Designing a minibinder against a Paraburkholderia TonB family protein

The target was a TonB family protein from an unclassified Paraburkholderia, and the sequence used may be just one domain of it. The binding site spanned two helical stretches and the loops beside them, one side offering mostly small or nonpolar side chains and the other a glutamine and an arginine.

Target sequence: MNPSFDAALRAAVQSALRYPESARMAGVSGRTRVAFTYRDGAVSDVRVVVSSGVGQLDRAALAAVHDAAYPKPAPELAGKTLSKQLWVTFALDDAQ

The starting binder, 84 residues long: ENAKKLYKKYKKKLKKMIKKAEKSSSKLAKIKKKILYLILLIVTNIYEDLEEKSKKKGGKISKKDEKKAIKKMKKKFELVKILQ

The predicted pose of the binder on its target:
């Protein structure tokens, strides 16, 4: 397991995340756990495994995983198919 | 009754009420606007869940699923009465 690579995957997803406006304006926060397959910078089989309870947040989380600009794999992971899960977090932050 | 038409009707009403609340900067108007966005979020989620079920069935909406979504949307839209 490579903790710094996992952190890079999370950062890429979080950078692509778009907070749905009606949820943000309503003050609704949460987190969605998303599972996916990663191989050589691409993802597939993207699905929700723990719902936030809010469908619009879950849909935004899935879109972020699809849209993220993933790093290329570390040399020991090149060509390998990896099963990954991560939390996608919707936080109400003052930096809006 | 058609879930899509009901959703569009409620969305339009909620957006009109939000625009009206935006005319004031008072704390009460801000609270009302936040509650209206919450109702809009809930109603939208109900309708989008129905649409996702229909995509899994080749675009056909089950009459049972549609009636259930309509009932849920009507129940949640009743919360608007608290703001009046």
């Amino acid at each position: 397991m490579n903790p710094s690579f996992d952190a890079a995957l999370r950062a890429a997803v979080q950078s692509a995340l778009r907070y749905p406006e009606s949820a943000r304006m309503a003050g609704v926060s949460g987190r969605t756990r998303v599972a996916f397959t990663y191989r050589d910078g691409a993802v597939s089989d993207v699905r929700v495994v723990v719902s936030s309870g809010v469908g619009q947040l879950d849909r935004a989380a899935l879109a972020a995983v699809h849209d993220a600009a993933y790093p290329k794999p570390a040399p020991e992971l090149a060509g390998k198919t990896l099963s990954k899960q991560l939390w996608v977090t919707f936080a109400l932050d003052d930096a809006q | 009754e058609n879930a899509k038409k009901l959703y569009k009707k409620y969305k339009k009403k909620l957006k009109k009420m939000i625009k009206k609340a935006e005319k004031s900067s008072s704390k009460l108007a801000k609270i009302k606007k936040k509650i209206l966005y919450l109702i809009l979020l809930i109603v939208t989620n109900i309708y989008e869940d129905l649409e996702e079920k229909s995509k899994k069935k080749g675009g056909k909406i089950s009459k049972k699923d549609e009636k259930k979504a309509i009932k849920k949307m009507k129940k949640k839209f009743e919360l608007v009465k608290i703001l009046q």

All structures and outcomes here were computational predictions, and none was measured by experiment. The binder met the target with its second helix. Its Lys34, Tyr37 and Leu38 lay around target Ala26, Leu41 reached Ala23, Val28 and Gln56, and Glu48, Asp49 and Glu52 formed salt bridges with Arg59. Each mutant was built on the best design so far, the incumbent, and compared with it. Replaced residues always belong to the binder, and their contact partners to the target.

The first mutant combined Thr44 to Ser with Asn45 to Asp. Thr44 had rested against Gln56, and Asn45 had hydrogen-bonded to the Gly55 backbone. By the model, the mutant was far more likely to bind, and it became the incumbent. Ser44 only grazed Gln56, while Asp45 bonded to the backbone of Gly55 and Gln56 and formed a salt bridge with Arg59. A carboxylate probably suited the backbone NH groups at the start of this target helix, though neither replacement was tested alone.

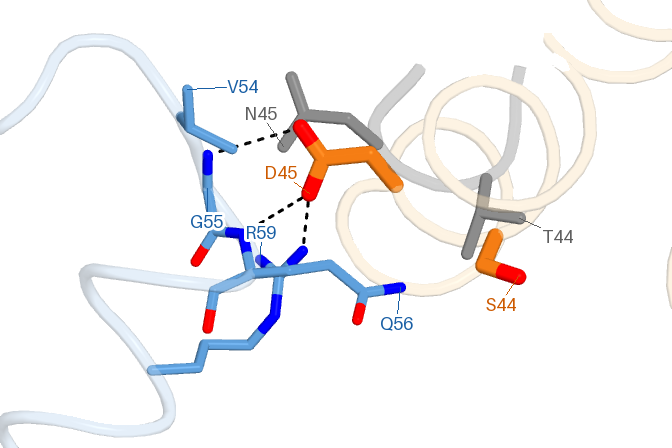
Asn45 to Asp and Thr44 to Ser by target Gly55, Gln56 and Arg59, with old side chains gray, new ones orange and target residues blue. Each close-up shows one of several predicted models, with close polar atoms joined by dashes; the description keeps to bonds found in a majority of the models.

Tyr37 to Gln came with Asp45 to Ala. The tyrosine had covered Ser22, Met25 and Ala26, and the aspartate had engaged Gly55, Gln56 and Arg59. Predicted binding became far less likely, and the model could not place the binder reliably. Losing both a broad ring and a hydrogen-bond acceptor plausibly loosened both sides of the interface.

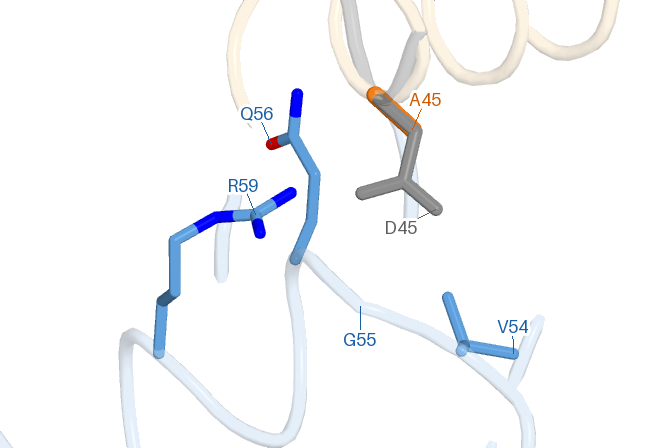
Asp45 to Ala, overlaid on the earlier pose, by target Gly55, Gln56 and Arg59.

Tyr37 to Leu was paired with Leu41 to Tyr, moving the ring from the Met25 area to a position touching Ser22, Ala23, Val28 and Gln56. The model rated this mutant much less likely to bind and found no dependable arrangement. Leucine may have covered too little at 37, or tyrosine may have crowded the space at 41.

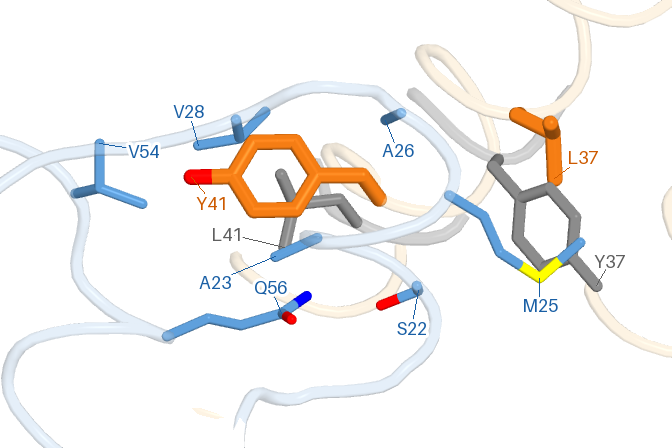
Leu41 to Tyr and Tyr37 to Leu among target Ser22, Ala23, Met25, Ala26, Val28 and Gln56.

Asp45 to Pro and Glu48 to Gln altered two acids that both paired with Arg59. The computed likelihood of binding fell steeply, leaving the pose uncertain. Proline could not offer the aspartate's side-chain hydrogen bonds and may also have distorted the binder's helix.

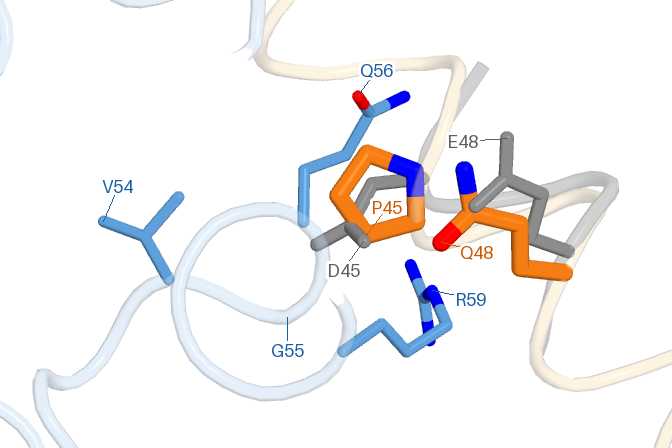
Asp45 to Pro and Glu48 to Gln, set on the earlier pose, by target Gly55, Gln56 and Arg59.

Ser44 to Ile and Glu48 to Leu put hydrocarbon where the serine had brushed Gln56 and the glutamate had paired with Arg59. Binding was far less likely, by the model. Ile44 packed against Gln56, Leu48 lay on Arg59 without a salt bridge, and Leu41 gained a backbone hydrogen bond to Gln56. The contacts did not explain so large a drop, though bulk at 44 may have been awkward.

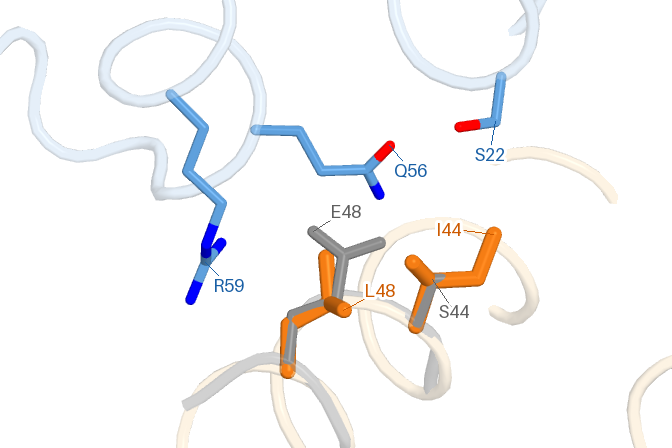
Glu48 to Leu and Ser44 to Ile by target Ser22, Gln56 and Arg59.

Another mutant made Tyr37 to Trp, over Ser22, Met25 and Ala26, and Glu48 to Val, beside Arg59. It was about as likely to bind in the model, so the incumbent stayed. Trp37 kept the tyrosine's contacts and reached Glu21, while Val48 and Glu52 leaned on Arg59. A larger ring seemed acceptable and the salt bridge from 48 dispensable, unless a gain masked a loss.

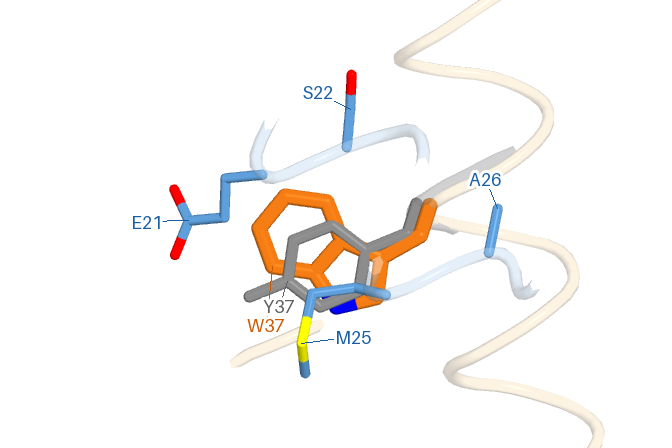
Tyr37 to Trp by target Glu21, Ser22, Met25 and Ala26.

Leu41 to Lys and Glu48 to Phe changed the leucine nestled by Ala23 and Val28 and the glutamate on Arg59. The model judged binding much less likely and settled on no trustworthy pose. A charge in the leucine's largely nonpolar berth was a likely cause, although the phenylalanine could have contributed.

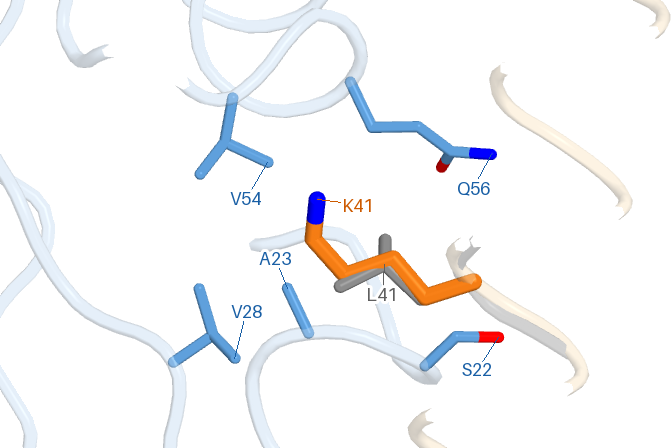
Leu41 to Lys, overlaid on the earlier pose, among target Ser22, Ala23, Val28, Val54 and Gln56.

Ser44 to Glu, at the light contact with Gln56, accompanied Asp45 to Tyr, at the bonds to Gly55, Gln56 and Arg59. This mutant was predicted to be less likely to bind. Glu44 hydrogen-bonded to Ser22, but Tyr45 merely packed against the aspartate's former partners. Leu41 lost Val28 and Glu48 stopped packing on Arg59, suggesting that the larger side chains had nudged the helix.

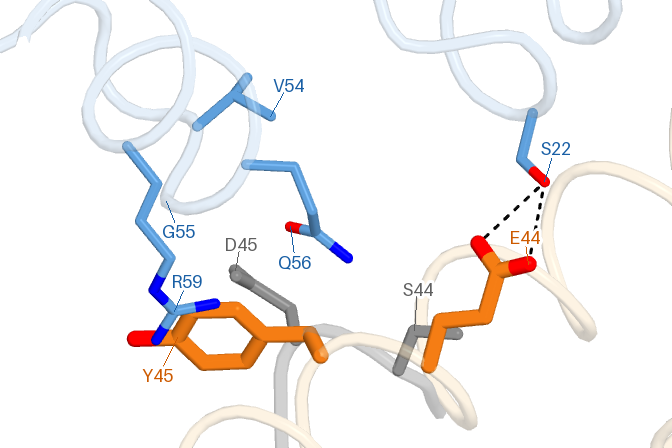
Asp45 to Tyr and Ser44 to Glu by target Ser22, Gly55, Gln56 and Arg59.

Glu51 to Met changed a residue with no lasting target contact, and Glu52 to Asp shortened a salt-bridge partner of Arg59. The model found the pair more likely to bind, and both were carried forward. Asp52 kept the salt bridge, Met51 stayed clear of the target, and Glu48 lost its own bridge to Arg59. These contacts offered no clear reason for the gain, though thinning the cluster of acids may have helped.

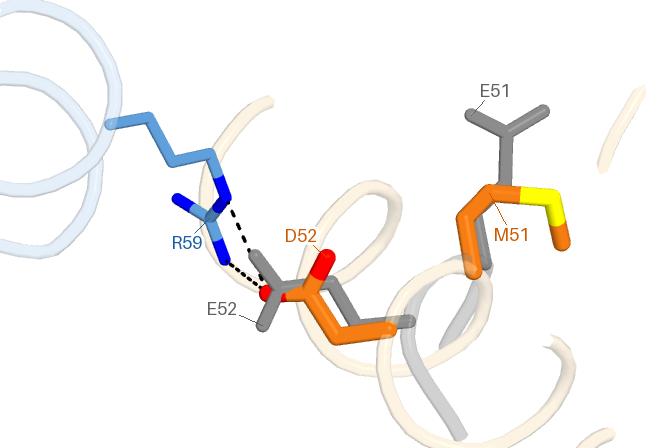
Glu52 to Asp and Glu51 to Met, with target Arg59.

Lys34 to Leu and Leu38 to Val followed. The lysine had skimmed Met25 and Ala26, and the leucine had packed against Ala26. The modelled chance of binding dropped sharply. Leu34 settled on Ala26, but Val38 hardly reached it. Valine's shorter reach and weaker preference for helices may have been responsible, as may the loss of the lysine.

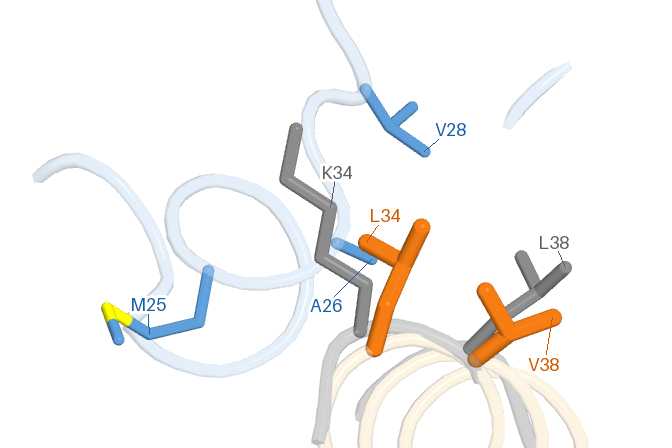
Lys34 to Leu and Leu38 to Val by target Met25, Ala26 and Val28.

Ser44 to Asp was tried with Glu48 to Ile. In this incumbent, Ser44 made a backbone hydrogen bond with Gln56 and Glu48 rested on Arg59. By the model, the mutant was far less likely to bind. Ile48 still touched Arg59, but Asp44 only grazed Ser22 and Gln56, and binder Leu40 lost its contact with Ser22. Since the similar valine had been tolerated at 48, the aspartate was the likelier cause.

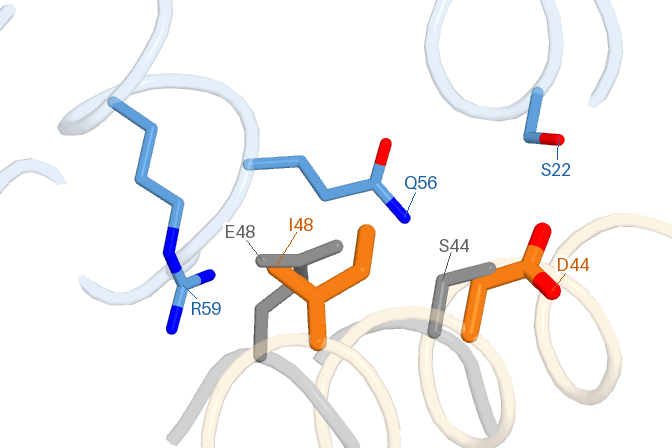
Glu48 to Ile and Ser44 to Asp by target Ser22, Gln56 and Arg59.

Tyr37 to Asp and Asp45 to Leu removed the ring over Ser22, Met25 and Ala26 and the polar links to Gly55, Gln56 and Arg59. Binding became much less likely in the prediction, with no reliable placement. Aspartate was presumably a poor cover for that mostly nonpolar patch, and a leucine side chain could not accept hydrogen bonds.

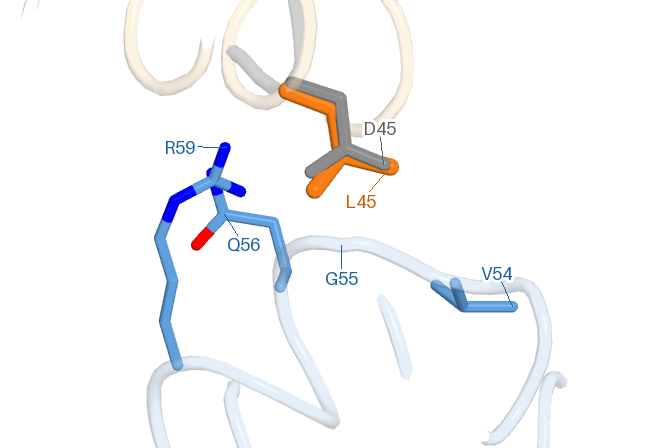
Asp45 to Leu, set on the earlier pose, by target Gly55, Gln56 and Arg59.

Leu40 to Ser and Ser44 to Tyr exchanged large and small at the contacts with Ser22 and Gln56, respectively. The model put this mutant far below the incumbent in likelihood of binding, and its docking was uncertain. Tyrosine may have been too big for 44, and the serine probably gave up packing at 40.

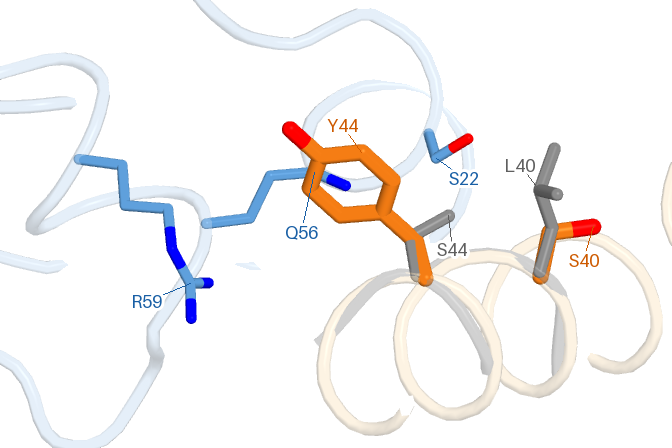
Ser44 to Tyr and Leu40 to Ser by target Ser22, Gln56 and Arg59.

Asp45 to Asn restored the starting residue where the aspartate had bonded to Gly55, Gln56 and Arg59, and Glu48 to Gly removed a side chain lying on Arg59. This mutant was more likely to bind, by the model, and became the incumbent. Asn45 kept a hydrogen bond to the Gln56 backbone but no salt bridge, Gly48 bonded to Arg59 through its backbone, and Ser44 packed against Gln56. Glycine may have let the helix approach more closely, and a charge at 45 appeared unnecessary here.

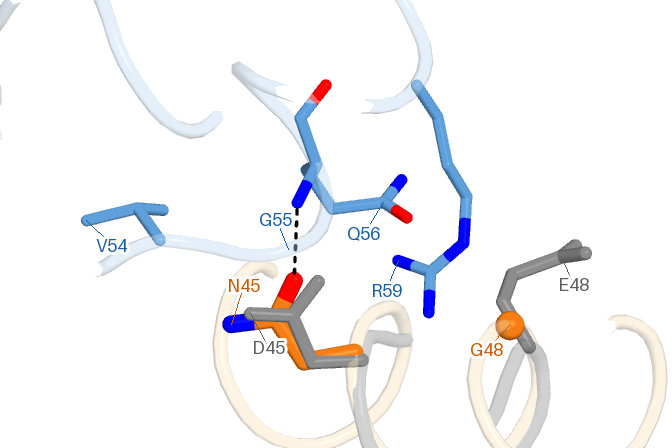
Asp45 to Asn and Glu48 to Gly by target Gly55, Gln56 and Arg59.

Met17 to Gln and Lys68 to Glu fell in the binder's first and third helices, where neither residue had a persistent target contact. The predicted likelihood of binding was essentially unchanged, and the incumbent was kept. The new residues also stayed off the target, which probably explained the lack of effect.

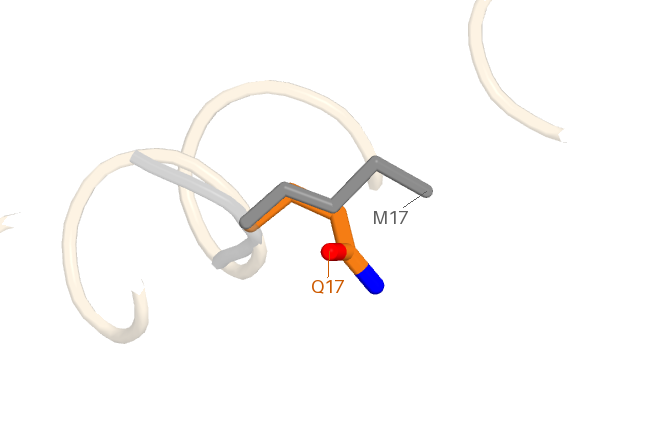
Met17 to Gln, with no target residue near enough to draw.

Lys5 to Glu, away from the interface in the first helix, was combined with Leu38 to Tyr, at a contact with Ala26. The model made binding far less likely. Neither new residue held a contact with the target. Losing the leucine's fit against Ala26 was the simplest reading, in line with the Val38 mutant, but an effect of the charge reversal could not be excluded.

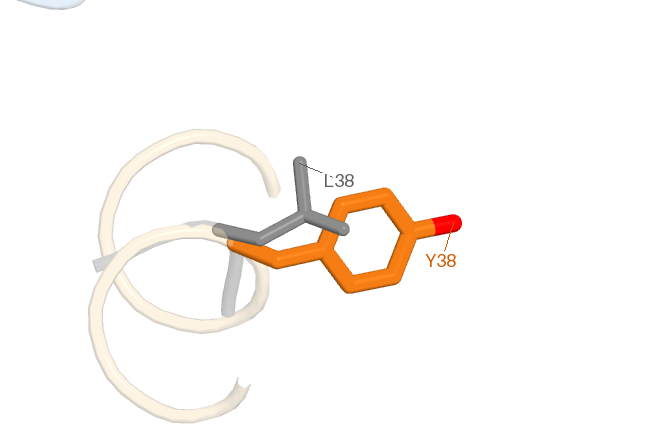
Leu38 to Tyr, with the old binder laid onto the new pose and no target residue near enough to draw.

The best design overall was the mutant that introduced Asn45 and Gly48. It differed from the start by Thr44 to Ser, Glu48 to Gly, Glu51 to Met and Glu52 to Asp, and it was predicted to be far more likely to bind, with a confidently modelled interface.

Final sequence: ENAKKLYKKYKKKLKKMIKKAEKSSSKLAKIKKKILYLILLIVSNIYGDLMDKSKKKGGKISKKDEKKAIKKMKKKFELVKILQ

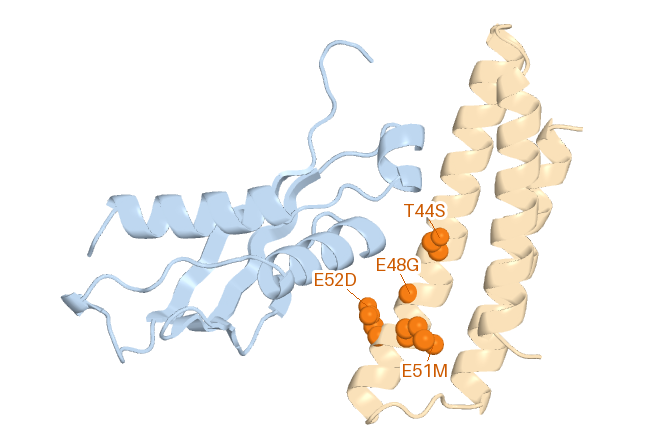
The final complex, with the target pale blue, the binder pale orange and side chains that differ from the start as orange spheres.

For this target, the predictions favored a helix with a nonpolar stretch followed by a compact polar one. The first called for an aromatic ring at binder position 37 over target Ser22, Met25 and Ala26, and leucines at 38 on Ala26, at 40 on Ser22, and at 41 among Ala23, Val28, Val54 and Gln56. The second called for a small serine at 44, Asn or Asp at 45 to hydrogen-bond with the Gln56 backbone, and aspartates at 49 and 52 facing Arg59. Position 48 needed no acid, and the best design had glycine there. The predictions argued against nonaromatic residues at 37, valine or tyrosine at 38, lysine or tyrosine at 41, bulk or charge at 44, and nonpolar or aromatic residues at 45. Because every mutant carried two replacements, these preferences remained inferences from pairs.